Target, a PilZ domain-containing protein from Pseudomonadota: MYQDQRKSPRKVYRTKAMLAMDGQPPIGGKTTDVGASGVSISVGDPLAVGQAGQLAFDLLVEGSFVTINTRAKVSYCIFSSGEFKVGFQFLQPDLAAVTALARFMR

Starting binder, a nanobody (VHH): EVQLVESGGGLVQPGRSLTLSCAASGFTFTDYSMGWYRQAPGKQRELVAAIIDDNTSYADSVKGRFTISRDNAKNSIYLQMNSLRPEDTALYYCAARKLINGRYTQYWGQGTQVTVSS

Backbone model:
């Protein structure tokens, strides 16, 4: 499995996430790391590179819950520790999401 | 039915400590993120402390003085409030928050009053 080169730093951040991949029922996952341009999520079944969908999860930013709810595309999918670690690149996140992610990364 | 019951509020002098408790029932406790909010008269309700899975976060105004903790065996969260100041006077709310069908649903307790005065 080949891991994509990221453009920005990532922080370890583990929380529950929902993945509504296009054409599929929503599934649960758990974030592993978050950055300004994407998120990695562990899931029980693999996803295809290039697959798109809607992601939702909470960030804790400066003592606040901020919900990230945005479209994203699968950049990579690797088998790790008995699960699939799926890298997502955000697709045109709105200003609120961009702002929250930037503050989270500081 | 989801129930959140806060306790431990009261009238205290500045510099003293209080521990707030929130007992939860009617849901699978470990599925929820938990937080303490407060609302002073004439102010917006603000998140004071939160715990999501293994992550905690605090408002800047309480960092180093307040500690949130979680006891899954007792379905409870706590807020240890040390070095209390008059500006901490507020109604304190427990909240529980879960992702359901792509949306976060949040439940509130009734609140417990904390008054810090000489």
């Amino acid at each position: 499995m080949y891991q994509d080169q990221r453009k920005s730093p990532r922080k370890v951040y583990r929380t529950k996430a929902m993945l509504a991949m296009d054409g599929q029922p929503p599934i649960g996952g758990k974030t592993t790391d978050v950055g300004a341009s994407g998120v990695s999520i562990s899931v029980g079944d693999p996803l295809a590179v290039g697959q798109a969908g809607q992601l939702a999860f909470d960030l804790l930013v400066e003592g606040s819950f901020v919900t990230i709810n945005t479209r994203a595309k699968v950049s990579y999918c690797i088998f790790s520790s008995g699960e699939f670690k799926v890298g997502f690149q955000f697709l045109q996140p709105d200003l609120a999401a961009v702002t929250a992610l930037a503050r989270f990364m500081r | 039915e989801v129930q959140l019951v806060e306790s431990g509020g009261g009238l205290v002098q500045p510099g003293r400590s209080l521990t707030l408790s929130c007992a939860a029932s009617g849901f699978t406790f470990t599925d929820y993120s938990m937080g303490w909010y407060r609302q002073a008269p004439g102010k917006q309700r603000e998140l004071v402390a939160a715990i999501i899975d293994d992550n905690t976060s605090y408002a800047d105004s309480v960092k180093g003085r307040f500690t949130i903790s979680r006891d899954n065996a007792k379905n409870s969260i706590y807020l240890q409030m040390n070095s209390l100041r008059p500006e901490d006077t507020a109604l304190y709310y427990c909240a529980a928050r879960k992702l359901i069908n792509g949306r976060y649903t949040q439940y509130w307790g009734q609140g417990t009053q904390v008054t810090v005065s000489s």

The site lies mostly on the target's β-strands. It offers basic residues (Arg14, Lys16, Lys30), acidic Asp58, polar Thr67 and Asn69, and nonpolar side chains including Met18, Ala56, Leu60 and Phe65. Numbering is sequential along each chain and follows no antibody scheme. All structures and binding outcomes are computational estimates, and none has been measured. Each variant is compared with the parent, the best design up to that point.

## Variant 1: position 53

The edit p.Asp53Glu lengthens an acidic side chain in CDR2. The starting binder cannot be placed reliably on the target, so the contacts of its Asp53 are unknown. The edit is classified as affinity-enhancing in the prediction, and this variant becomes the parent. Glu53 lightly contacts target Arg14, Thr15, Lys16 and Lys30. The extra methylene may bring its negative charge closer to this basic patch.

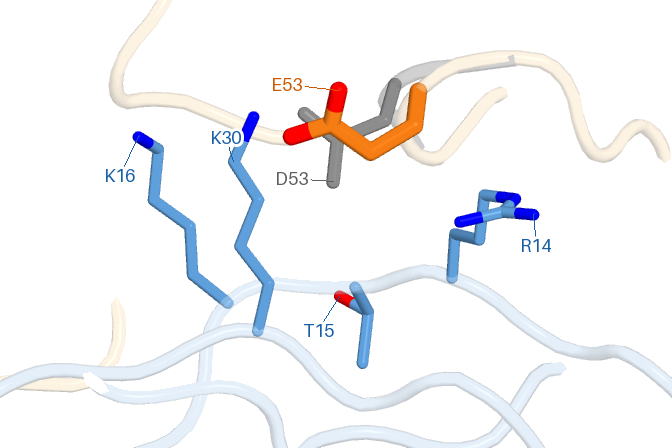
Close-up of p.Asp53Glu with target Arg14, Thr15, Lys16 and Lys30, showing the old side chain in gray, the new one in orange and target residues in blue. In every panel, a dashed line is a polar contact in that particular model; the description keeps to bonds found in a majority of the models.

## Variant 2: position 101

In CDR3, p.Asn101Asp puts a charge on a residue that grazes target Met18. The resulting binder is a predicted hit comparable to the parent, which is retained. Asp101 grazes Met18 in the same way, suggesting that the position is too peripheral for the choice of amide or acid to matter.

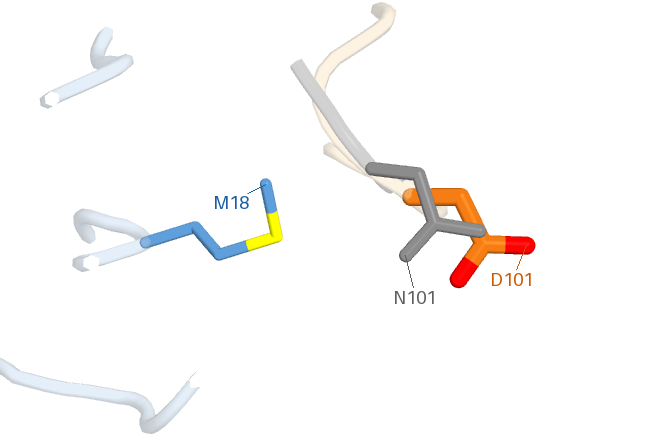
The p.Asn101Asp edit beside target Met18.

## Variant 3: positions 53 and 101

The pair p.Glu53Thr/p.Asn101Val replaces the acid near the target's basic patch and the amide near target Met18. With both edits present, modelled binding appears diminished, and neither is kept. The variant has no dependable pose from which to read contacts. Loss of charge attraction at position 53 is a plausible cause, but its effect cannot be separated from that of Val101.

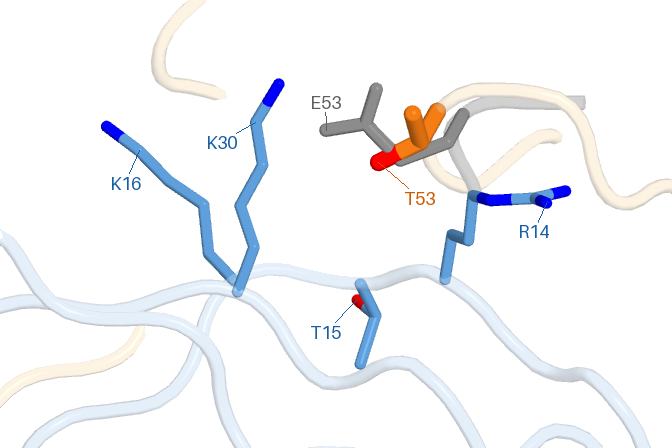
The p.Glu53Thr edit with target Arg14, Thr15, Lys16 and Lys30.

## Variant 4: position 102

The binder is changed by p.Gly102Phe, at a CDR3 glycine whose backbone hydrogen-bonds to target Asn69. What follows is a predicted enhancement of binding, and the variant becomes the parent. Phe102 preserves that bond and lies against target Met18, Leu19, Ala20, Pro26, Gln54, Leu55 and Ala56. The ring probably helps by burying a largely nonpolar surface that glycine cannot cover.

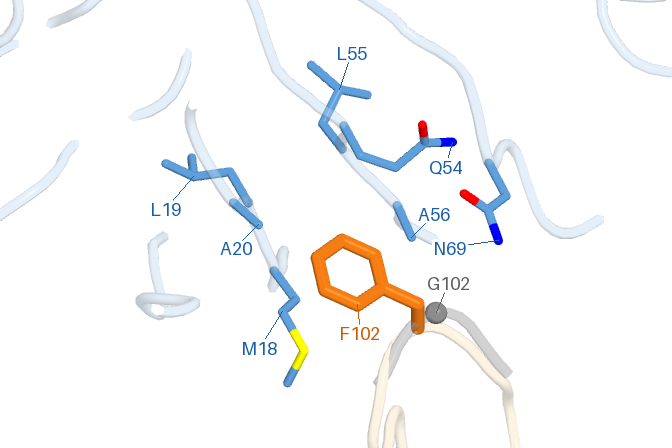
The p.Gly102Phe edit with target Met18 to Ala20, Gln54 to Ala56, and Asn69.

## Variant 5: position 97

The CDR3 edit p.Arg97Tyr replaces an arginine that rests against target Asp58 and Phe65, forms a salt bridge with Asp58 and hydrogen-bonds to Thr67. This variant is predicted to bind far worse and is set aside. It cannot be positioned with confidence. Tyrosine has no positive charge to pair with Asp58 and is unlikely to reproduce arginine's hydrogen-bonding geometry.

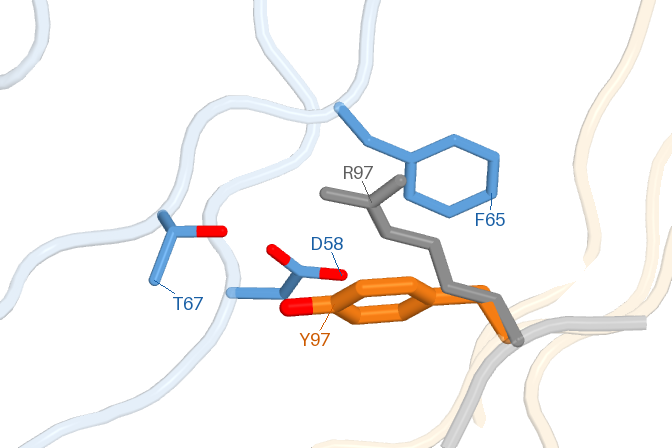
The p.Arg97Tyr variant laid onto the parent's pose, with target Asp58, Phe65 and Thr67.

## Variant 6: position 33

In CDR1, p.Ser33Gly removes a small side chain that contacts target Phe65. The computed classification is affinity-neutral, so the parent stands. Gly33 only brushes Phe65. Elsewhere, binder Asp31 gains a salt bridge with target Lys16, while binder Glu53 loses its packing against target Arg14. These changes may offset one another, or each may matter little.

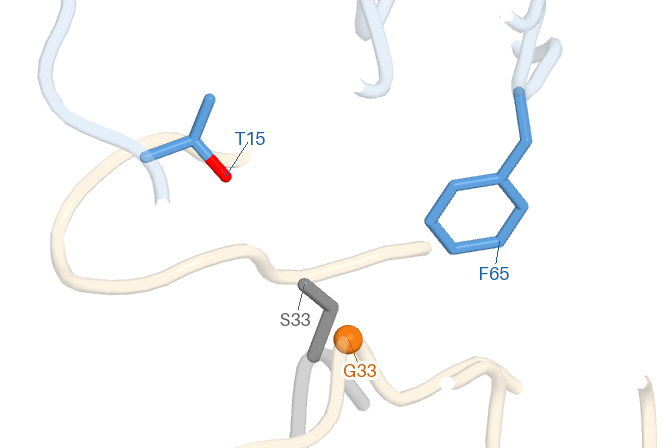
The p.Ser33Gly edit with target Thr15 and Phe65.

## Variant 7: positions 102 and 104

The pair p.Phe102Pro/p.Tyr104Pro replaces two CDR3 aromatics. Phe102 covers the target patch around Met18 and Ala56, while Tyr104 contacts target Phe57, Asp58 and Thr67 and hydrogen-bonds to the Asp58 backbone. This binder is a weaker predicted hit than the parent and is not kept.

Pro102 contacts only Met18 and, having no backbone NH to donate, plausibly cannot sustain the bond to target Asn69, which is lost. Pro104 just reaches Thr67, and binder Leu99 shifts from target Ala17 toward Phe57 and Asp58. Reduced packing may explain the decline, though neither edit is tested alone.

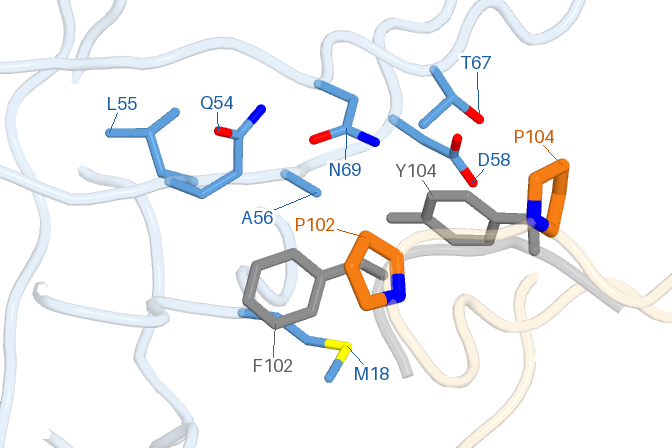
The p.Phe102Pro/p.Tyr104Pro edits with target residues including Met18, Ala56, Asp58, Thr67 and Asn69.

## Variant 8: positions 97 and 99

In CDR3, p.Arg97Lys/p.Leu99Gln alters the arginine paired with target Asp58 and a leucine lying against target Ala17, Met18 and Ala56. In the presence of these edits, predicted binding appears greatly diminished, and the parent is retained. Lys97 still contacts target Phe65 but makes neither the salt bridge nor the hydrogen bond to Thr67. Gln99 only skims target Thr15, Lys16 and Asp58. Both polar and hydrophobic losses could contribute, and a new salt bridge from binder Asp31 to target Lys16 evidently does not make up for them.

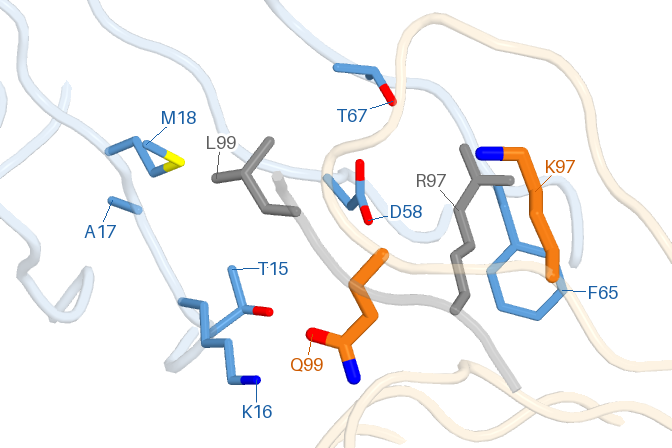
The p.Arg97Lys/p.Leu99Gln edits with target Thr15 to Met18, Asp58, Phe65 and Thr67.

## Variant 9: position 30

The binder is changed by p.Thr30Glu, at a CDR1 residue in marginal contact with target Lys16. No net effect on binding is predicted, and Thr30 stays. Glu30 makes no consistent target contact, which suggests that an acid near a lysine adds little unless the two actually pair.

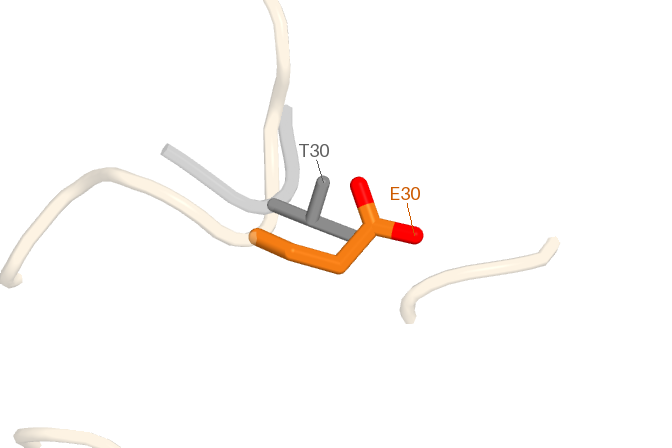
The p.Thr30Glu edit, with no target residue close enough to be drawn.

## Variant 10: position 55

In CDR2, p.Asn55Phe replaces an asparagine that contacts target Tyr13 and hydrogen-bonds to the backbone of target Arg14. This variant is expected to bind no differently, leaving the parent in place. Phe55 lies against Tyr13 and Arg14 without the hydrogen bond, and binder Asp54 gains a salt bridge with Arg14. The new interactions may roughly balance the lost one.

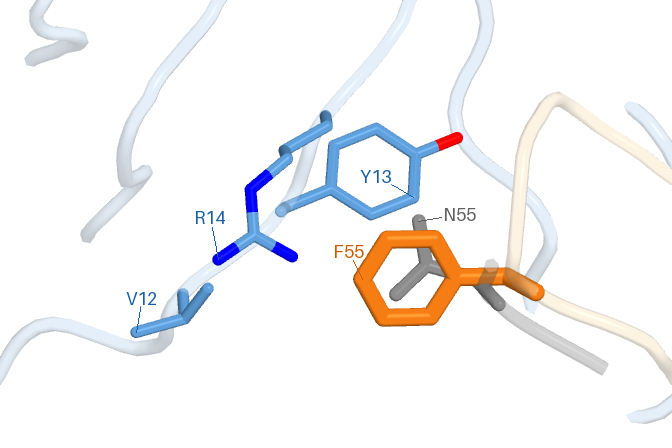
The p.Asn55Phe edit with target Val12, Tyr13 and Arg14.

## Variant 11: position 99

The edit p.Leu99Phe enlarges the side chain that contacts target Ala17, Met18 and Ala56. It is classified computationally as affinity-reducing and is not carried forward. Phe99 instead meets target Ala56, Phe57 and Thr67. Binder Asp31, Glu53 and Phe102 lose packing against target Lys16, Arg14 and Pro26, respectively, so the rigid ring may be accommodated at the expense of the wider interface.

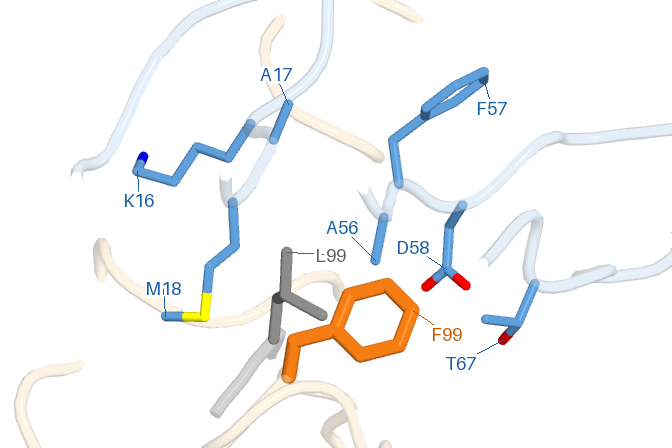
The p.Leu99Phe edit with target Lys16 to Met18, Ala56 to Asp58, and Thr67.

## Variant 12: positions 55 and 102

The pair p.Asn55Ile/p.Phe102Asp replaces the amide bonded to the target's Arg14 backbone and the ring covering its Met18 and Ala56 patch. The binder is a far weaker predicted hit than the parent and is dropped. No reliable pose emerges. A carboxylate is costly to bury against nonpolar surface, making Asp102 a plausible liability, although Ile55 may also contribute.

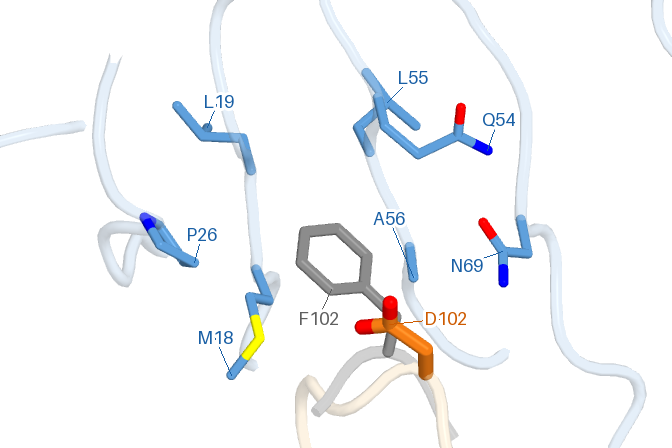
The p.Phe102Asp edit, with the variant laid onto the parent's pose, near target residues including Met18, Pro26, Ala56 and Asn69.

## Variant 13: positions 55 and 104

The pair p.Asn55Ser/p.Tyr104Pro shrinks two binder side chains. Asn55 contacts target Tyr13 and the Arg14 backbone, while Tyr104 contacts target Phe57, Asp58 and Thr67, with a hydrogen bond to the Asp58 backbone. With these edits, modelled binding appears greatly enhanced, and the variant becomes the parent.

Ser55 has no persistent target contact, and Pro104 rests on Thr67 alone. Binder Thr30 gains a backbone hydrogen bond to target Lys16 as binder Asp31 loses its packing there. Binder Glu53 gains packing against target Thr15, and framework Leu47 moves from target Ser64 and Phe65 to Leu60.

The contacts at the edited positions do not explain the gain. Proline may stiffen CDR3, or smaller residues may let the binder settle differently, but neither edit can be credited alone. Pro104 also occurs in variant 7, so its presence is compatible with opposite outcomes.

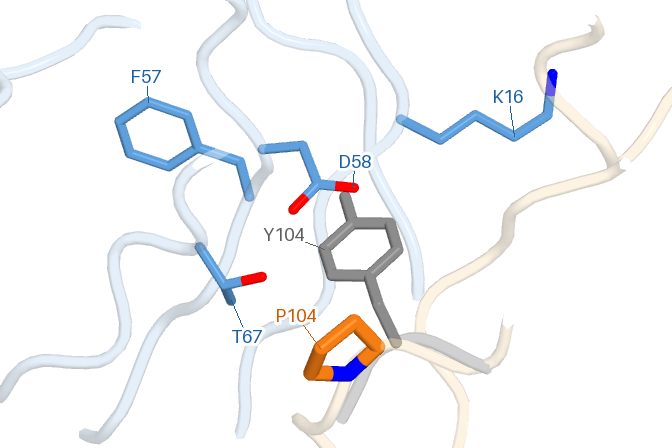
The p.Tyr104Pro edit with target Lys16, Phe57, Asp58 and Thr67.

## Variant 14: position 102

The new parent is changed by p.Phe102Val, at the residue that spans the target's Met18 and Ala56 patch and bonds to Asn69. A large impairment of binding is predicted, and Phe102 is retained. Val102 reaches only Ala56 and loses the backbone bond. The hydrogen bonds from binder Thr30 to target Lys16 and binder Arg97 to target Thr67 also disappear. Valine is hydrophobic but apparently too short to cover the patch.

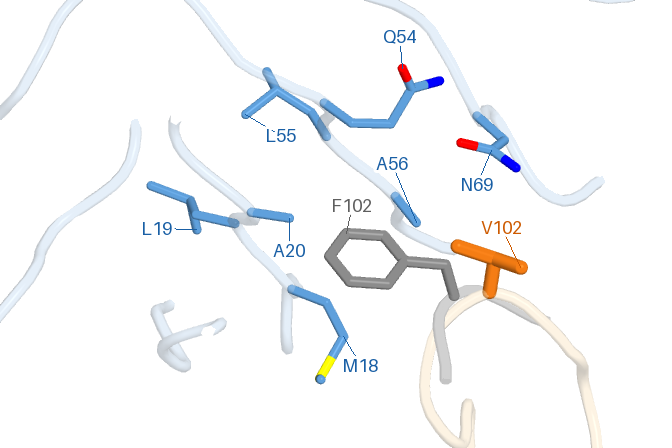
The p.Phe102Val edit with target Met18 to Ala20, Gln54 to Ala56, and Asn69.

## Variant 15: position 97

The edit p.Arg97Lys substitutes another basic residue for the arginine engaging target Asp58, Phe65 and Thr67. This variant is computed to bind far worse, so Arg97 stays. Lys97 keeps the Asp58 salt bridge and the Phe65 contact, but loses packing against Asp58 and the hydrogen bond to Thr67. Charge alone therefore seems insufficient. Arginine's flat guanidinium group can probably serve several partners in a way that lysine's amine cannot.

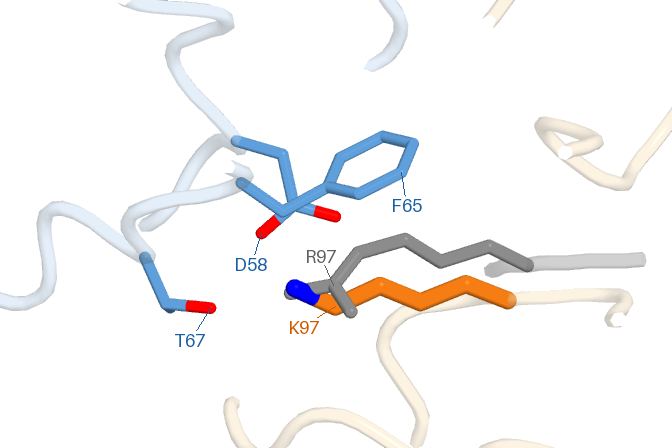
The p.Arg97Lys edit with target Asp58, Phe65 and Thr67.

## Variant 16: position 102

The edit p.Phe102Trp enlarges the ring lying on the target's Met18 and Ala56 patch. Its predicted classification is affinity-reducing, and the parent is unchanged. Trp102 contacts the same residues and keeps the bond to target Asn69, so its own contacts do not explain the decline. Its bulk may disturb the fit elsewhere: among other shifts, binder Leu47, Glu53 and Leu99 lose packing against target Leu60, Thr15 and Met18, respectively.

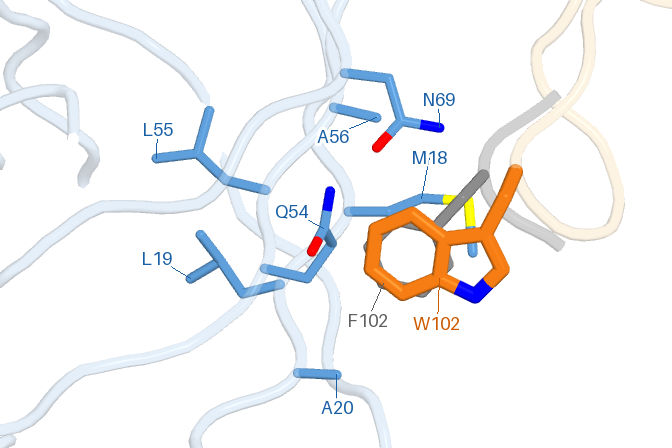
The p.Phe102Trp edit with target Met18 to Ala20, Gln54 to Ala56, and Asn69.

## Variant 17: position 99

The edit p.Leu99Phe recurs in the current parent, where Leu99 contacts target Met18, Ala56 and Phe57. The binder is a far weaker predicted hit than the parent and is not kept. Phe99 gives up Met18 and extends to target Asp58 and Thr67. Binder Arg97 loses its packing against Asp58, and binder Thr30 loses its bond to target Lys16. As in variant 11, the ring seems to disrupt other contacts, here possibly by crowding Arg97.

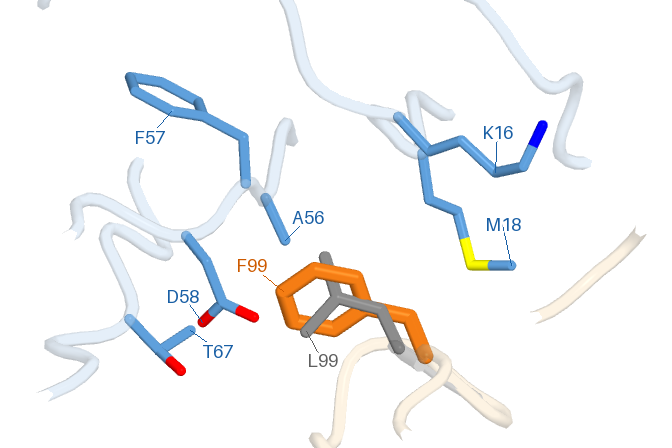
The p.Leu99Phe edit with target Lys16, Met18, Ala56 to Asp58, and Thr67.

## Final design and target preferences

The best design overall is variant 13, which carries p.Asp53Glu/p.Asn55Ser/p.Gly102Phe/p.Tyr104Pro relative to the start. It is predicted to bind far better than the starting binder, and its interface is modelled with confidence.

Final sequence: EVQLVESGGGLVQPGRSLTLSCAASGFTFTDYSMGWYRQAPGKQRELVAAIIEDSTSYADSVKGRFTISRDNAKNSIYLQMNSLRPEDTALYYCAARKLINFRPTQYWGQGTQVTVSS

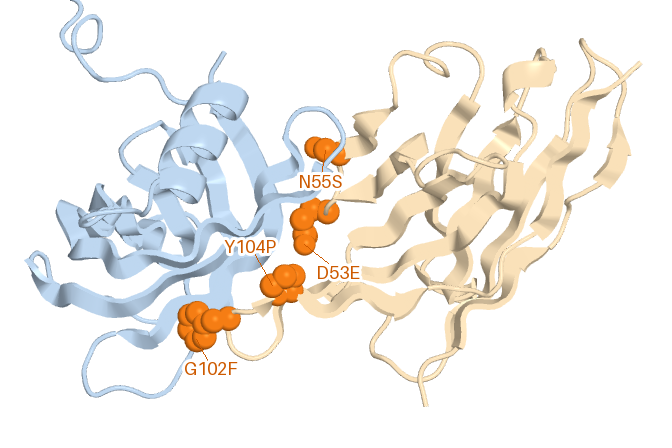
The whole final complex, with the target in pale blue, the binder in pale orange and side chains that differ from the start as orange spheres.

The predictions favor an interface carried chiefly by binder positions 97, 99 and 102 in CDR3. Position 97 prefers arginine, which links target Asp58, Phe65 and Thr67. Position 99 suits leucine, a moderately sized nonpolar side chain against target Met18, Ala56 and Phe57. Position 102 prefers phenylalanine, which covers the adjoining nonpolar patch while its backbone bonds to target Asn69.

Around this core, the predictions favor glutamate at binder position 53, which forms salt bridges with target Lys16 and Lys30 in the final model, and Ser55 with Pro104 as a pair. Binder Leu47 and Ile52 add packing around target Leu60, and the binder's Thr30 backbone bonds to target Lys16. The single edits at binder positions 30, 33, 55 and 101 make little predicted difference.

The changes to avoid, on these predictions, are lysine or tyrosine at 97, phenylalanine at 99, and a smaller or bulkier residue at 102. Glutamine at 99 and proline or aspartate at 102 are also suspect, though each occurs only alongside another edit. At the core positions, matching charge or hydrophobicity appears insufficient unless the shape of the side chain also fits.